Target, a bacterial ArsR family transcriptional regulator (possibly one domain of it): MSKLIEKFREKHKNVSSSKLVDEYYDLLSRIQECKKAKEFKKMLRYCQKSISLLEPLIEQTKKEFGVFDIRSIPAIEIGSIFWAIYGDEAQLLNLKEIIEFFPELEPWKKTIEKAFLMKDLAQRIYQYVKDNEGCLQKELKKALGVNEGRLISNVVYYMELVGKLERKKMGNTYALFCKIPPY

Starting design, a 94-residue minibinder: MSSSSDKKLAKLAKKIEKVLEKLQDAQENPGSLDDKEVEKDIKEFMKLDDEIDKEAKKNKKKGKDRKEIEKEMRVIRMKFYFFLQWYEAMQSAQ

Co-folded model of the target and the binder:
């Protein structure tokens, strides 16, 4: 794949030569590497840095080409989830402000909206499991009075991934336990 | 005024733009990416890009629409380059 990118870059230098673009996508590679390595705090620092480059990236691209149209921003997509699960309201509010300021980031308004719902749900799930250790994951929808069972499953998954919950398989569902809080 | 070469370029530009849209649609759903299909579409984009370059060389001096097509292709190529960079970043963890 890198050989194809280099061939295209050499052929079309007028659209493929930018230090800012190279830096931006290098950070996305680092985000993915940290995620695979489960180094989530380090990953979030790269997400912050990547998001800080969006303004100059949007401005440069619009100045040169008249449009900014990318369909995935992993720093927002991944960062919003993990900040939500960690309960980092300050980072989510900062991200919301950035998304609302740039018209080109309109597609990610639902992403940040969902992240606030995930933060709220993660807090409620943690408290419920703390008060009811061994409760079943399938019971959370009724217990919390929410309609979004898939969102619950996603939030529980991420809570286990970052070490807030432990799941023990019990037939078609899981028994849930709180873990010792990370430091 | 359009030339016969400019009409061919416009058709090729439309074709390559459809391939780009398929790639960008795949980008919107990264969790269900099919690497074989994406790489097939990358190769198709590059094949069409070569055809466009060859056709553009045949009649550089003709067709009033040539500037508009070249501007459109510059944007299409920029978007494809952003896609390639994104795709390589997604592959770095594999």
């Amino acid at each position: 794949m890198s050989k194809l990118i280099e061939k295209f870059r050499e052929k079309h230098k007028n659209v493929s030569s930018s230090k800012l673009v190279d830096e931006y996508y290098d950070l996305l590679s680092r985000i993915q590497e940290c995620k695979k390595a489960k180094e989530f705090k380090k990953m979030l620092r790269y997400c912050q840095k990547s998001i800080s480059l969006l303004e100059p990236l949007i401005e440069q691209t619009k100045k040169e080409f008249g449009v900014f149209d990318i369909r995935s921003i992993p720093a927002i997509e991944i960062g919003s989830i993990f900040w939500a699960i960690y309960g980092d309201e300050a980072q989510l509010l900062n991200l919301k402000e950035i998304i609302e300021f740039f018209p080109e980031l309109e597609p990610w308004k639902k992403t940040i909206e969902k992240a606030f719902l995930m933060k709220d749900l993660a807090q409620r799930i943690y408290q419920y499991v703390k008060d009811n250790e061994g409760c079943l994951q399938k019971e959370l929808k009724k217990a919390l009075g929410v309609n979004e069972g898939r969102l619950i499953s996603n939030v529980v998954y991420y809570m286990e991934l970052v070490g807030k919950l432990e799941r023990k398989k019990m037939g078609n569902t899981y028994a849930l336990f709180c873990k010792i809080p990370p430091y | 005024m359009s030339s016969s070469s400019d009409k061919k370029l416009a058709k090729l530009a439309k074709k390559i733009e459809k391939v780009l849209e398929k790639l960008q649609d795949a980008q919107e759903n990264p969790g269900s990416l099919d690497d074989k299909e994406v790489e097939k579409d990358i190769k198709e984009f590059m094949k069409l890009d070569d055809e466009i370059d060859k056709e553009a060389k045949k009649n550089k001096k003709k067709g009033k629409d040539r500037k508009e097509i070249e501007k459109e292709m510059r944007v299409i190529r920029m978007k494809f380059y952003f896609f390639l960079q994104w795709y390589e970043a997604m592959q770095s963890a594999q």

All structures were computed, and every effect described comes from how a prediction model rated the interface, with nothing measured.

The site took in the target's N-terminal stretch from M1 to S16, a helical face from V21 to K36, and the segment from T61 to P74. Binder helix 1 met target D69, R71 and S72, helix 2 ran from target M1 to H12, and helix 3 lay across the middle. Each mutant was compared with the parent sequence, meaning the best design up to that point. Mutations always refer to the binder.

The first mutant was D49->Q, in helix 2, where the aspartate formed a salt bridge with target K11 and a hydrogen bond with H12. Predicted affinity fell sharply. Glutamine still rested against H12 but made neither bond, and binder R77 also lost its hydrogen bond to H12. The negative charge probably anchored a small polar network.

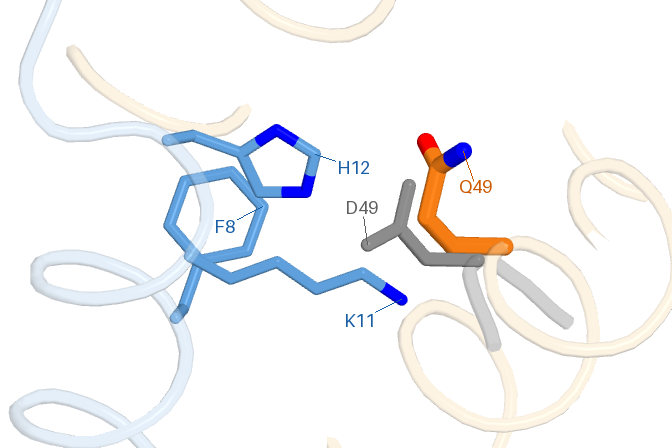
D49->Q beside target F8, K11 and H12, with the old side chain gray, the new one orange and target residues blue. Dashes in these pictures mark polar contacts in a single prediction; the text goes by what most predictions agree on, which may be fewer bonds.

E28->A + R74->P + F82->Y changed a salt bridge to target R71, an arginine bonded to the backbone of target N14 and E64, and a ring nestled among target V21, T61 and I70. The mutant ranked lower. Tyrosine kept those neighbours and added a hydrogen bond to E64, but alanine hardly reached R71 and proline made no lasting contact. The lost polar contacts, or proline straining helix 3, may have outweighed the gain.

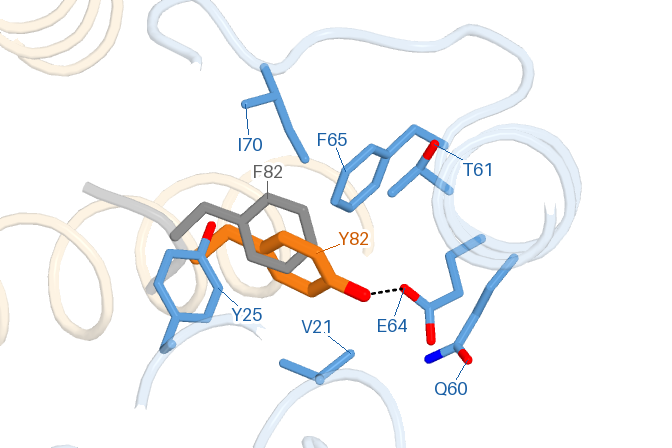
F82->Y among target V21, Y25, T61, E64, F65 and I70.

In D50->Q + F80->L + A93->K, the original residues paired with target K11, leaned on target F8, and met target Q32 and K36, respectively. Predicted affinity dropped. Leucine still touched F8, but the salt bridge was gone and the new lysine only grazed K36. Weaker charge complementarity is a plausible cause, though no single mutation could be blamed.

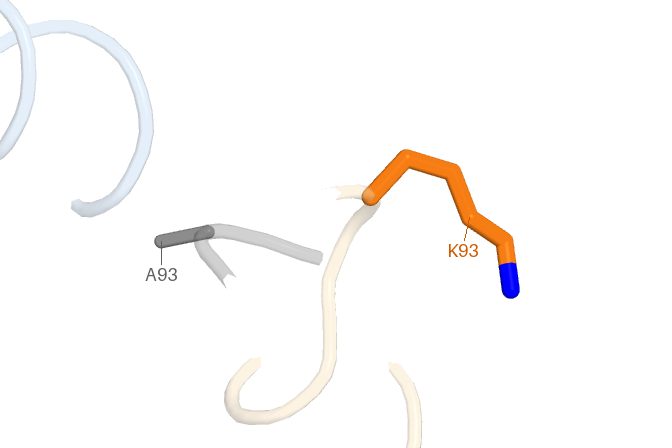
A93->K, with the old binder laid onto the new pose and no target residue close enough to draw.

D50->N + D53->E + A89->Q altered two acids paired with target K11 and an alanine tucked against target L28 and S29. This mutant ranked far lower, and the model could not place it with confidence. Lost charge at position 50 or crowding at 89 could have been responsible.

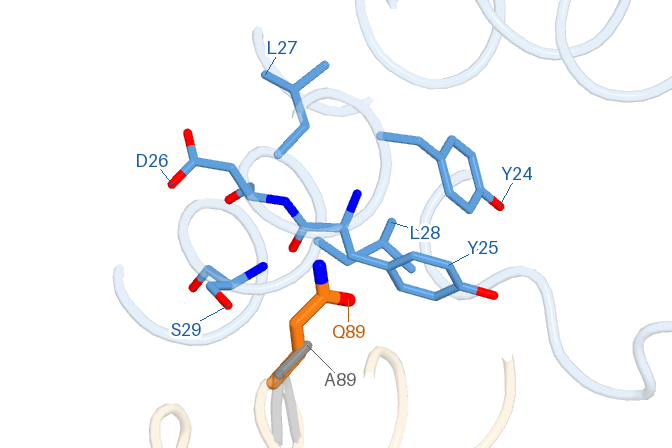
A89->Q laid onto the earlier design's pose, near target Y25, D26, L28 and S29.

F80->E + F82->H + A93->E replaced the ring on target F8, the ring among target V21, T61 and I70, and the alanine by target Q32 and K36. A large fall in predicted affinity followed. The binder shifted, and its Q24 lost the hydrogen bonds to target D69 and R71. Histidine bonded to target Y25 and T61, but binder E80 left F8 and E93 sat near the target's acidic D26 and E33. Reduced hydrophobic contact and charge repulsion probably both contributed.

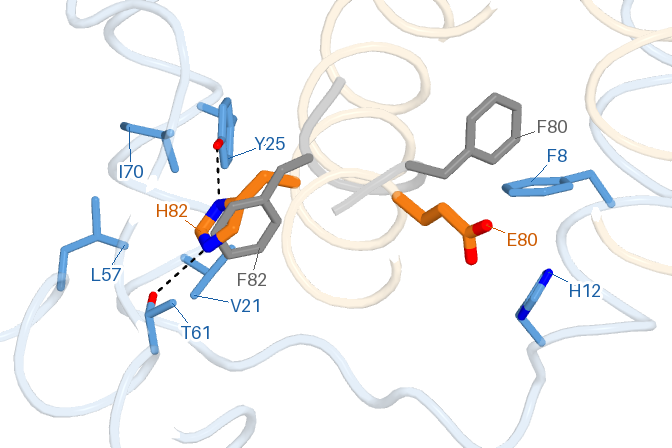
F82->H and F80->E with target F8, H12, V21, Y25, T61 and I70.

E28->Y + D53->Q + F82->I removed the acids paired with target R71 and K11, along with the ring beside target V21 and I70. It ranked far below the parent sequence. No reliable binding arrangement emerged, perhaps because two salt bridges were sacrificed while a branched side chain filled the ring's space poorly.

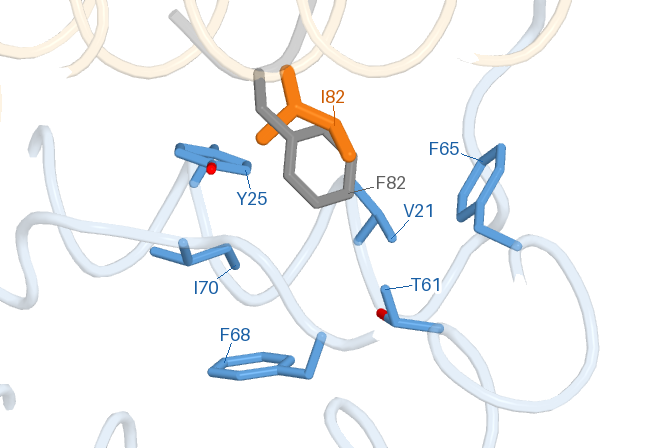
F82->I among target V21, Y25, T61, F65 and I70.

Q27->R + D53->N + R74->E changed a glutamine lying against target R71 and S72, an acid paired with target K11, and the arginine reaching target N14 and E64. Predicted affinity fell steeply, and the binder's placement became uncertain. Repulsion was a reasonable suspect, since the mutant would have put arginine beside target R71 and glutamate beside target E64.

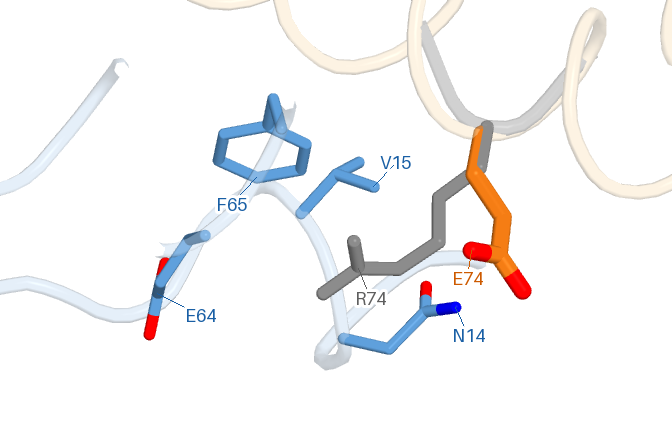
R74->E laid onto the earlier design's pose, near target N14, V15, E64 and F65.

A89->R, on its own, replaced the helix 3 methyl group facing target L28 and S29. The mutant ranked much lower. Arginine lay against target Y25 and D26 instead, and binder Q27 lost touch with target R71 and S72. The space seemed too tight for a long side chain, which would also fit the earlier mutant carrying glutamine here.

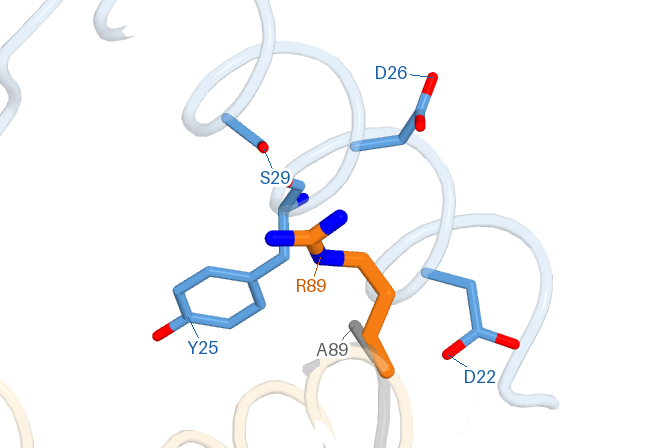
A89->R near target D22, Y25, D26 and S29, with the old binder laid onto the new pose.

Q27->E made a change of almost no size to the helix 1 residue resting on target R71 and S72. Predicted affinity rose, and this mutant became the parent sequence. Glutamate kept both contacts and added hydrogen bonds to the backbone of both residues, although binder D25 lost its salt bridge to R71. A carboxylate accepts hydrogen bonds well from backbone NH groups, and the nearby positive charge probably suited it too.

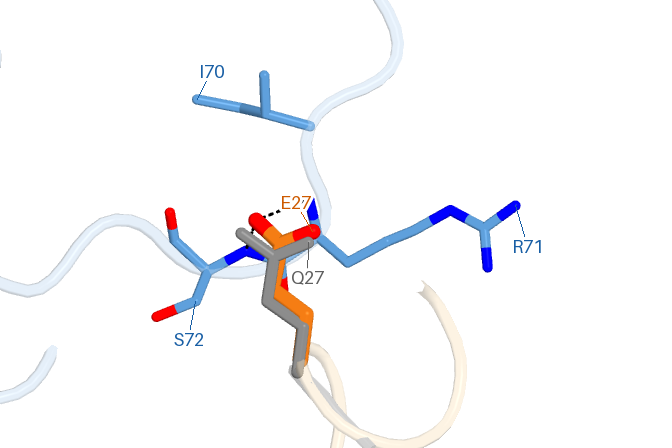
Q27->E beside target I70, R71 and S72.

K79->N took away the helix 3 lysine that formed a salt bridge with target D69. The ranking dropped a long way, with no dependable pose. Shorter and neutral, asparagine could not replace that ion pair, which may have helped hold the binder against the target's loop.

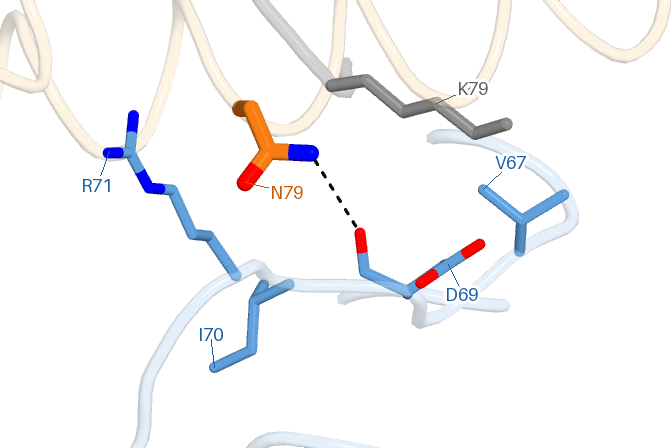
K79->N near target V67, D69, I70 and R71.

R77->V + S92->K + A93->G changed an arginine touching target F8 and bonded to H12, a serine skimming target S29, and an alanine against target Q32. Predicted affinity was essentially unchanged, so the parent sequence stayed. Valine met target H12 and V15, lysine reached target S29 and E33, and glycine made little contact. Either the arginine's hydrogen bond was dispensable or the new contacts offset its loss.

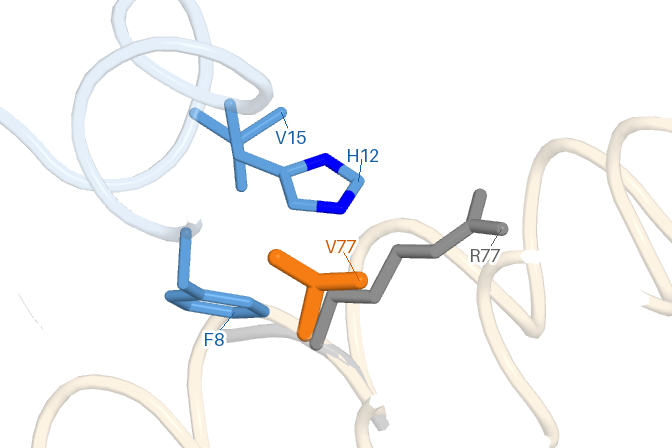
R77->V with target F8, H12 and V15.

S92->A removed the hydroxyl from the serine at the fringe of target S29. The mutant ranked about level with the parent sequence. Alanine had no steady partner, suggesting that the serine had contributed little.

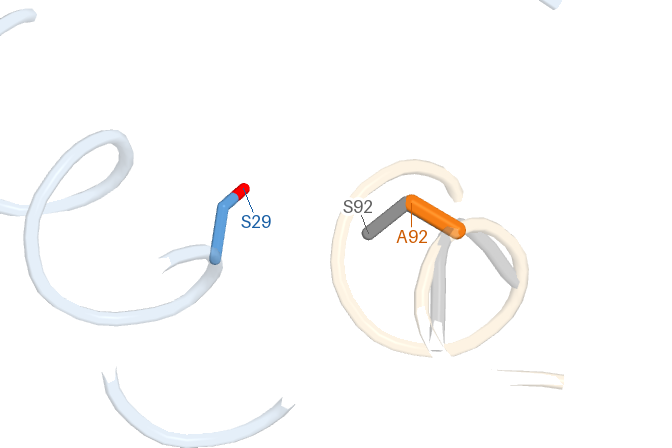
S92->A near target S29.

Q24->L swapped a helix 1 amide, hydrogen-bonded to target R71 and the backbone of D69, for a hydrocarbon of similar size. Predicted affinity fell heavily, and the model no longer settled on a trustworthy complex. Leucine can make neither bond, so it probably left polar groups on the target's loop unsatisfied.

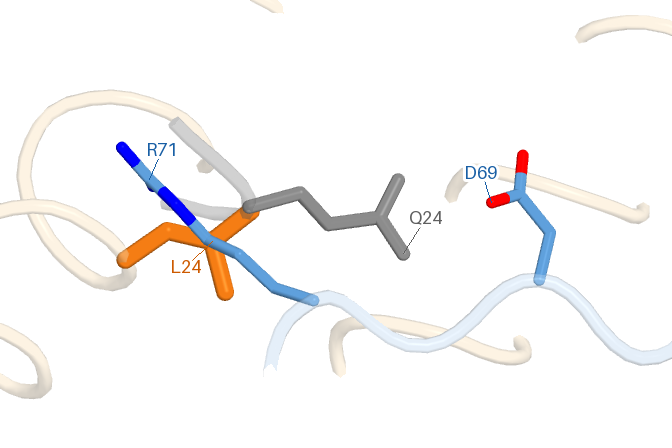
Q24->L beside target D69 and R71.

S92->K, alone this time, lengthened the side chain that skimmed target S29. The ranking hardly moved. Lysine only brushed target S29 and K36, consistent with a tolerant position at the edge of the interface.

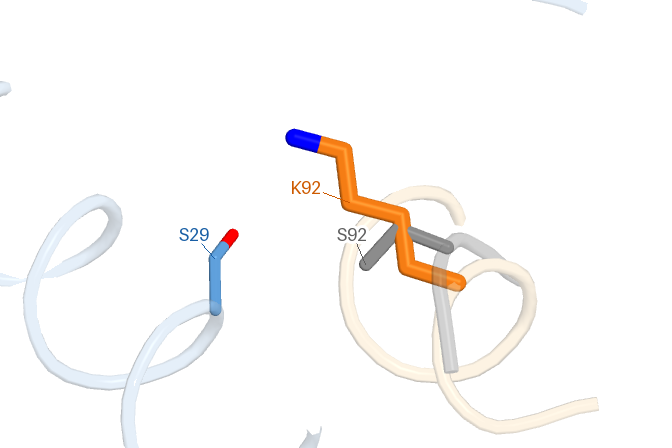
S92->K near target S29.

E27->H + F45->L + Y81->R replaced the glutamate bonded to the backbone of target R71 and S72, a ring on target F8, and a tyrosine among target F8, R9 and S16. The mutant ranked far lower and could not be docked convincingly. Besides losing the carboxylate, it stripped two aromatic neighbours from F8 and would have brought a positive charge near R9, any of which might have hurt.

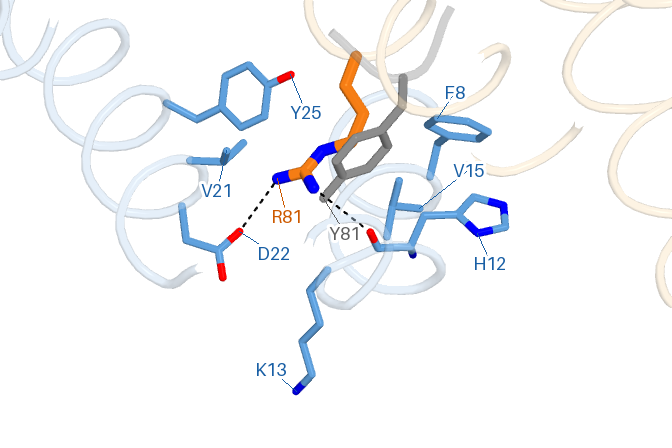
Y81->R among target F8, H12, V15, V21, D22 and Y25.

E21->Y + E27->H + R77->L changed two glutamates engaging target R71 and the arginine bonded to target H12. Predicted affinity dropped greatly, leaving the pose in doubt. Since an earlier mutant had tolerated valine at 77, the loss of acids around R71 was the likelier cause, though it was not isolated.

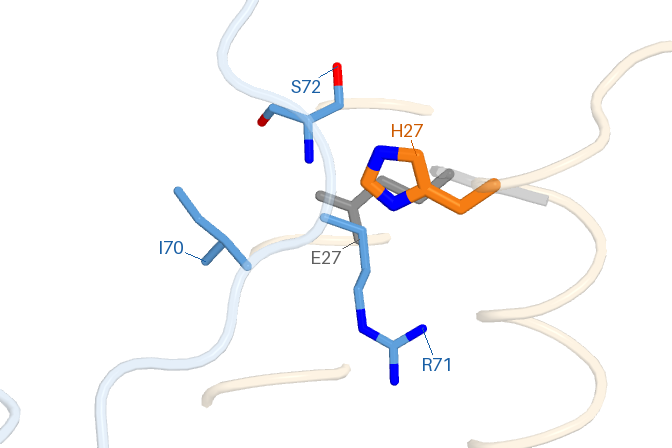
E27->H beside target I70, R71 and S72.

Q85->N + S92->K + A93->G shortened a glutamine lying on target Y25 and again changed the residues by target S29 and Q32. This mutant ranked higher and became the parent sequence, with all three mutations carried forward. Asparagine stayed on Y25, lysine met target S29 and E33, and glycine made only faint contact. The same last two mutations had brought no gain alongside R77->V, which hinted at a role for asparagine, but it was never tested alone and its contacts did not explain the rise.

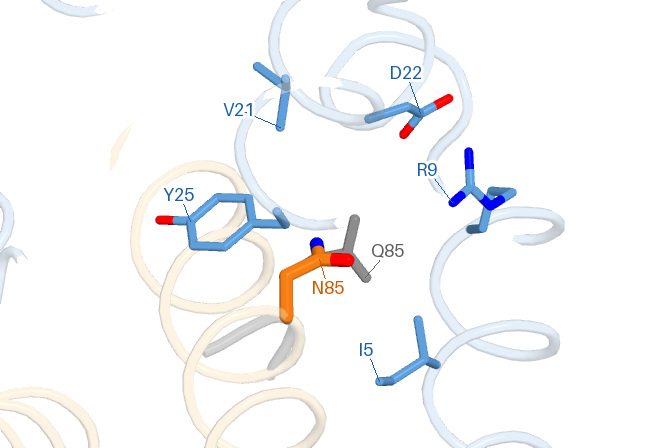
Q85->N with target I5, R9, V21, D22 and Y25.

E27->Y + R74->W + G93->Q replaced the glutamate bonded to target R71 and S72, an arginine now salt-bridged to target E64, and the glycine near target Q32 and K36. Predicted affinity fell far, and no credible pose remained. Trading two charged, hydrogen-bonding side chains for bulky rings probably accounted for much of the loss.

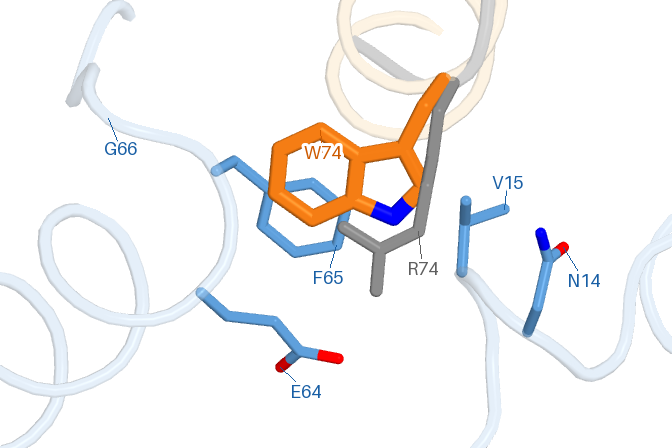
R74->W laid onto the earlier design's pose, near target N14, V15, E64 and F65.

The best design overall carried Q27->E + Q85->N + S92->K + A93->G. It ranked far higher than the starting design, and its predicted interface was confident.

Final design: MSSSSDKKLAKLAKKIEKVLEKLQDAEENPGSLDDKEVEKDIKEFMKLDDEIDKEAKKNKKKGKDRKEIEKEMRVIRMKFYFFLNWYEAMQKGQ

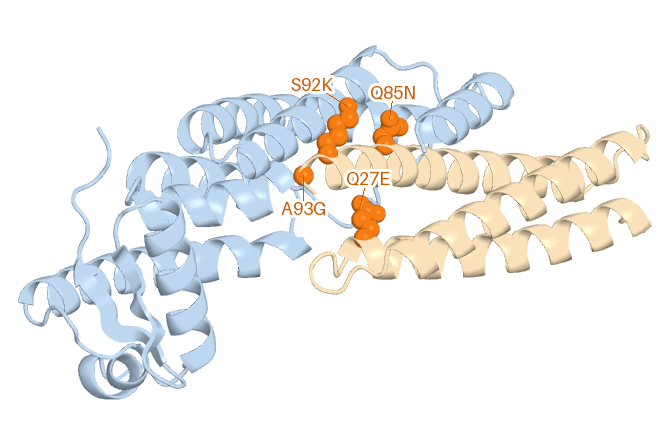
The whole final complex, with the target pale blue, the binder pale orange and the side chains that differ from the start as orange spheres.

The predictions favored a binder with well-matched polar groups around a hydrophobic centre. Single mutations gave the clearest guidance: glutamine at 24 and glutamate at 27 to bond with the target's D69 to S72 loop, lysine at 79 for target D69, aspartate at 49 for target K11 and H12, and a small residue at 89 against target L28 and S29.

Combined mutations suggested, less firmly, keeping acids at binder 21 and 28 near target R71 and at 50 and 53 near target K11, arginine at 74 for target E64, aromatic rings at 45, 80 and 81 around target F8, and phenylalanine at 82 among target V21, T61 and I70. Binder position 92 was permissive, and the best-ranked design paired lysine there with asparagine at 85 and glycine at 93. The predictions argued against neutralizing the salt bridges at 49 and 79, replacing the loop's hydrogen-bond partners with hydrophobic groups, adding bulk at 89, or placing like charges across the interface.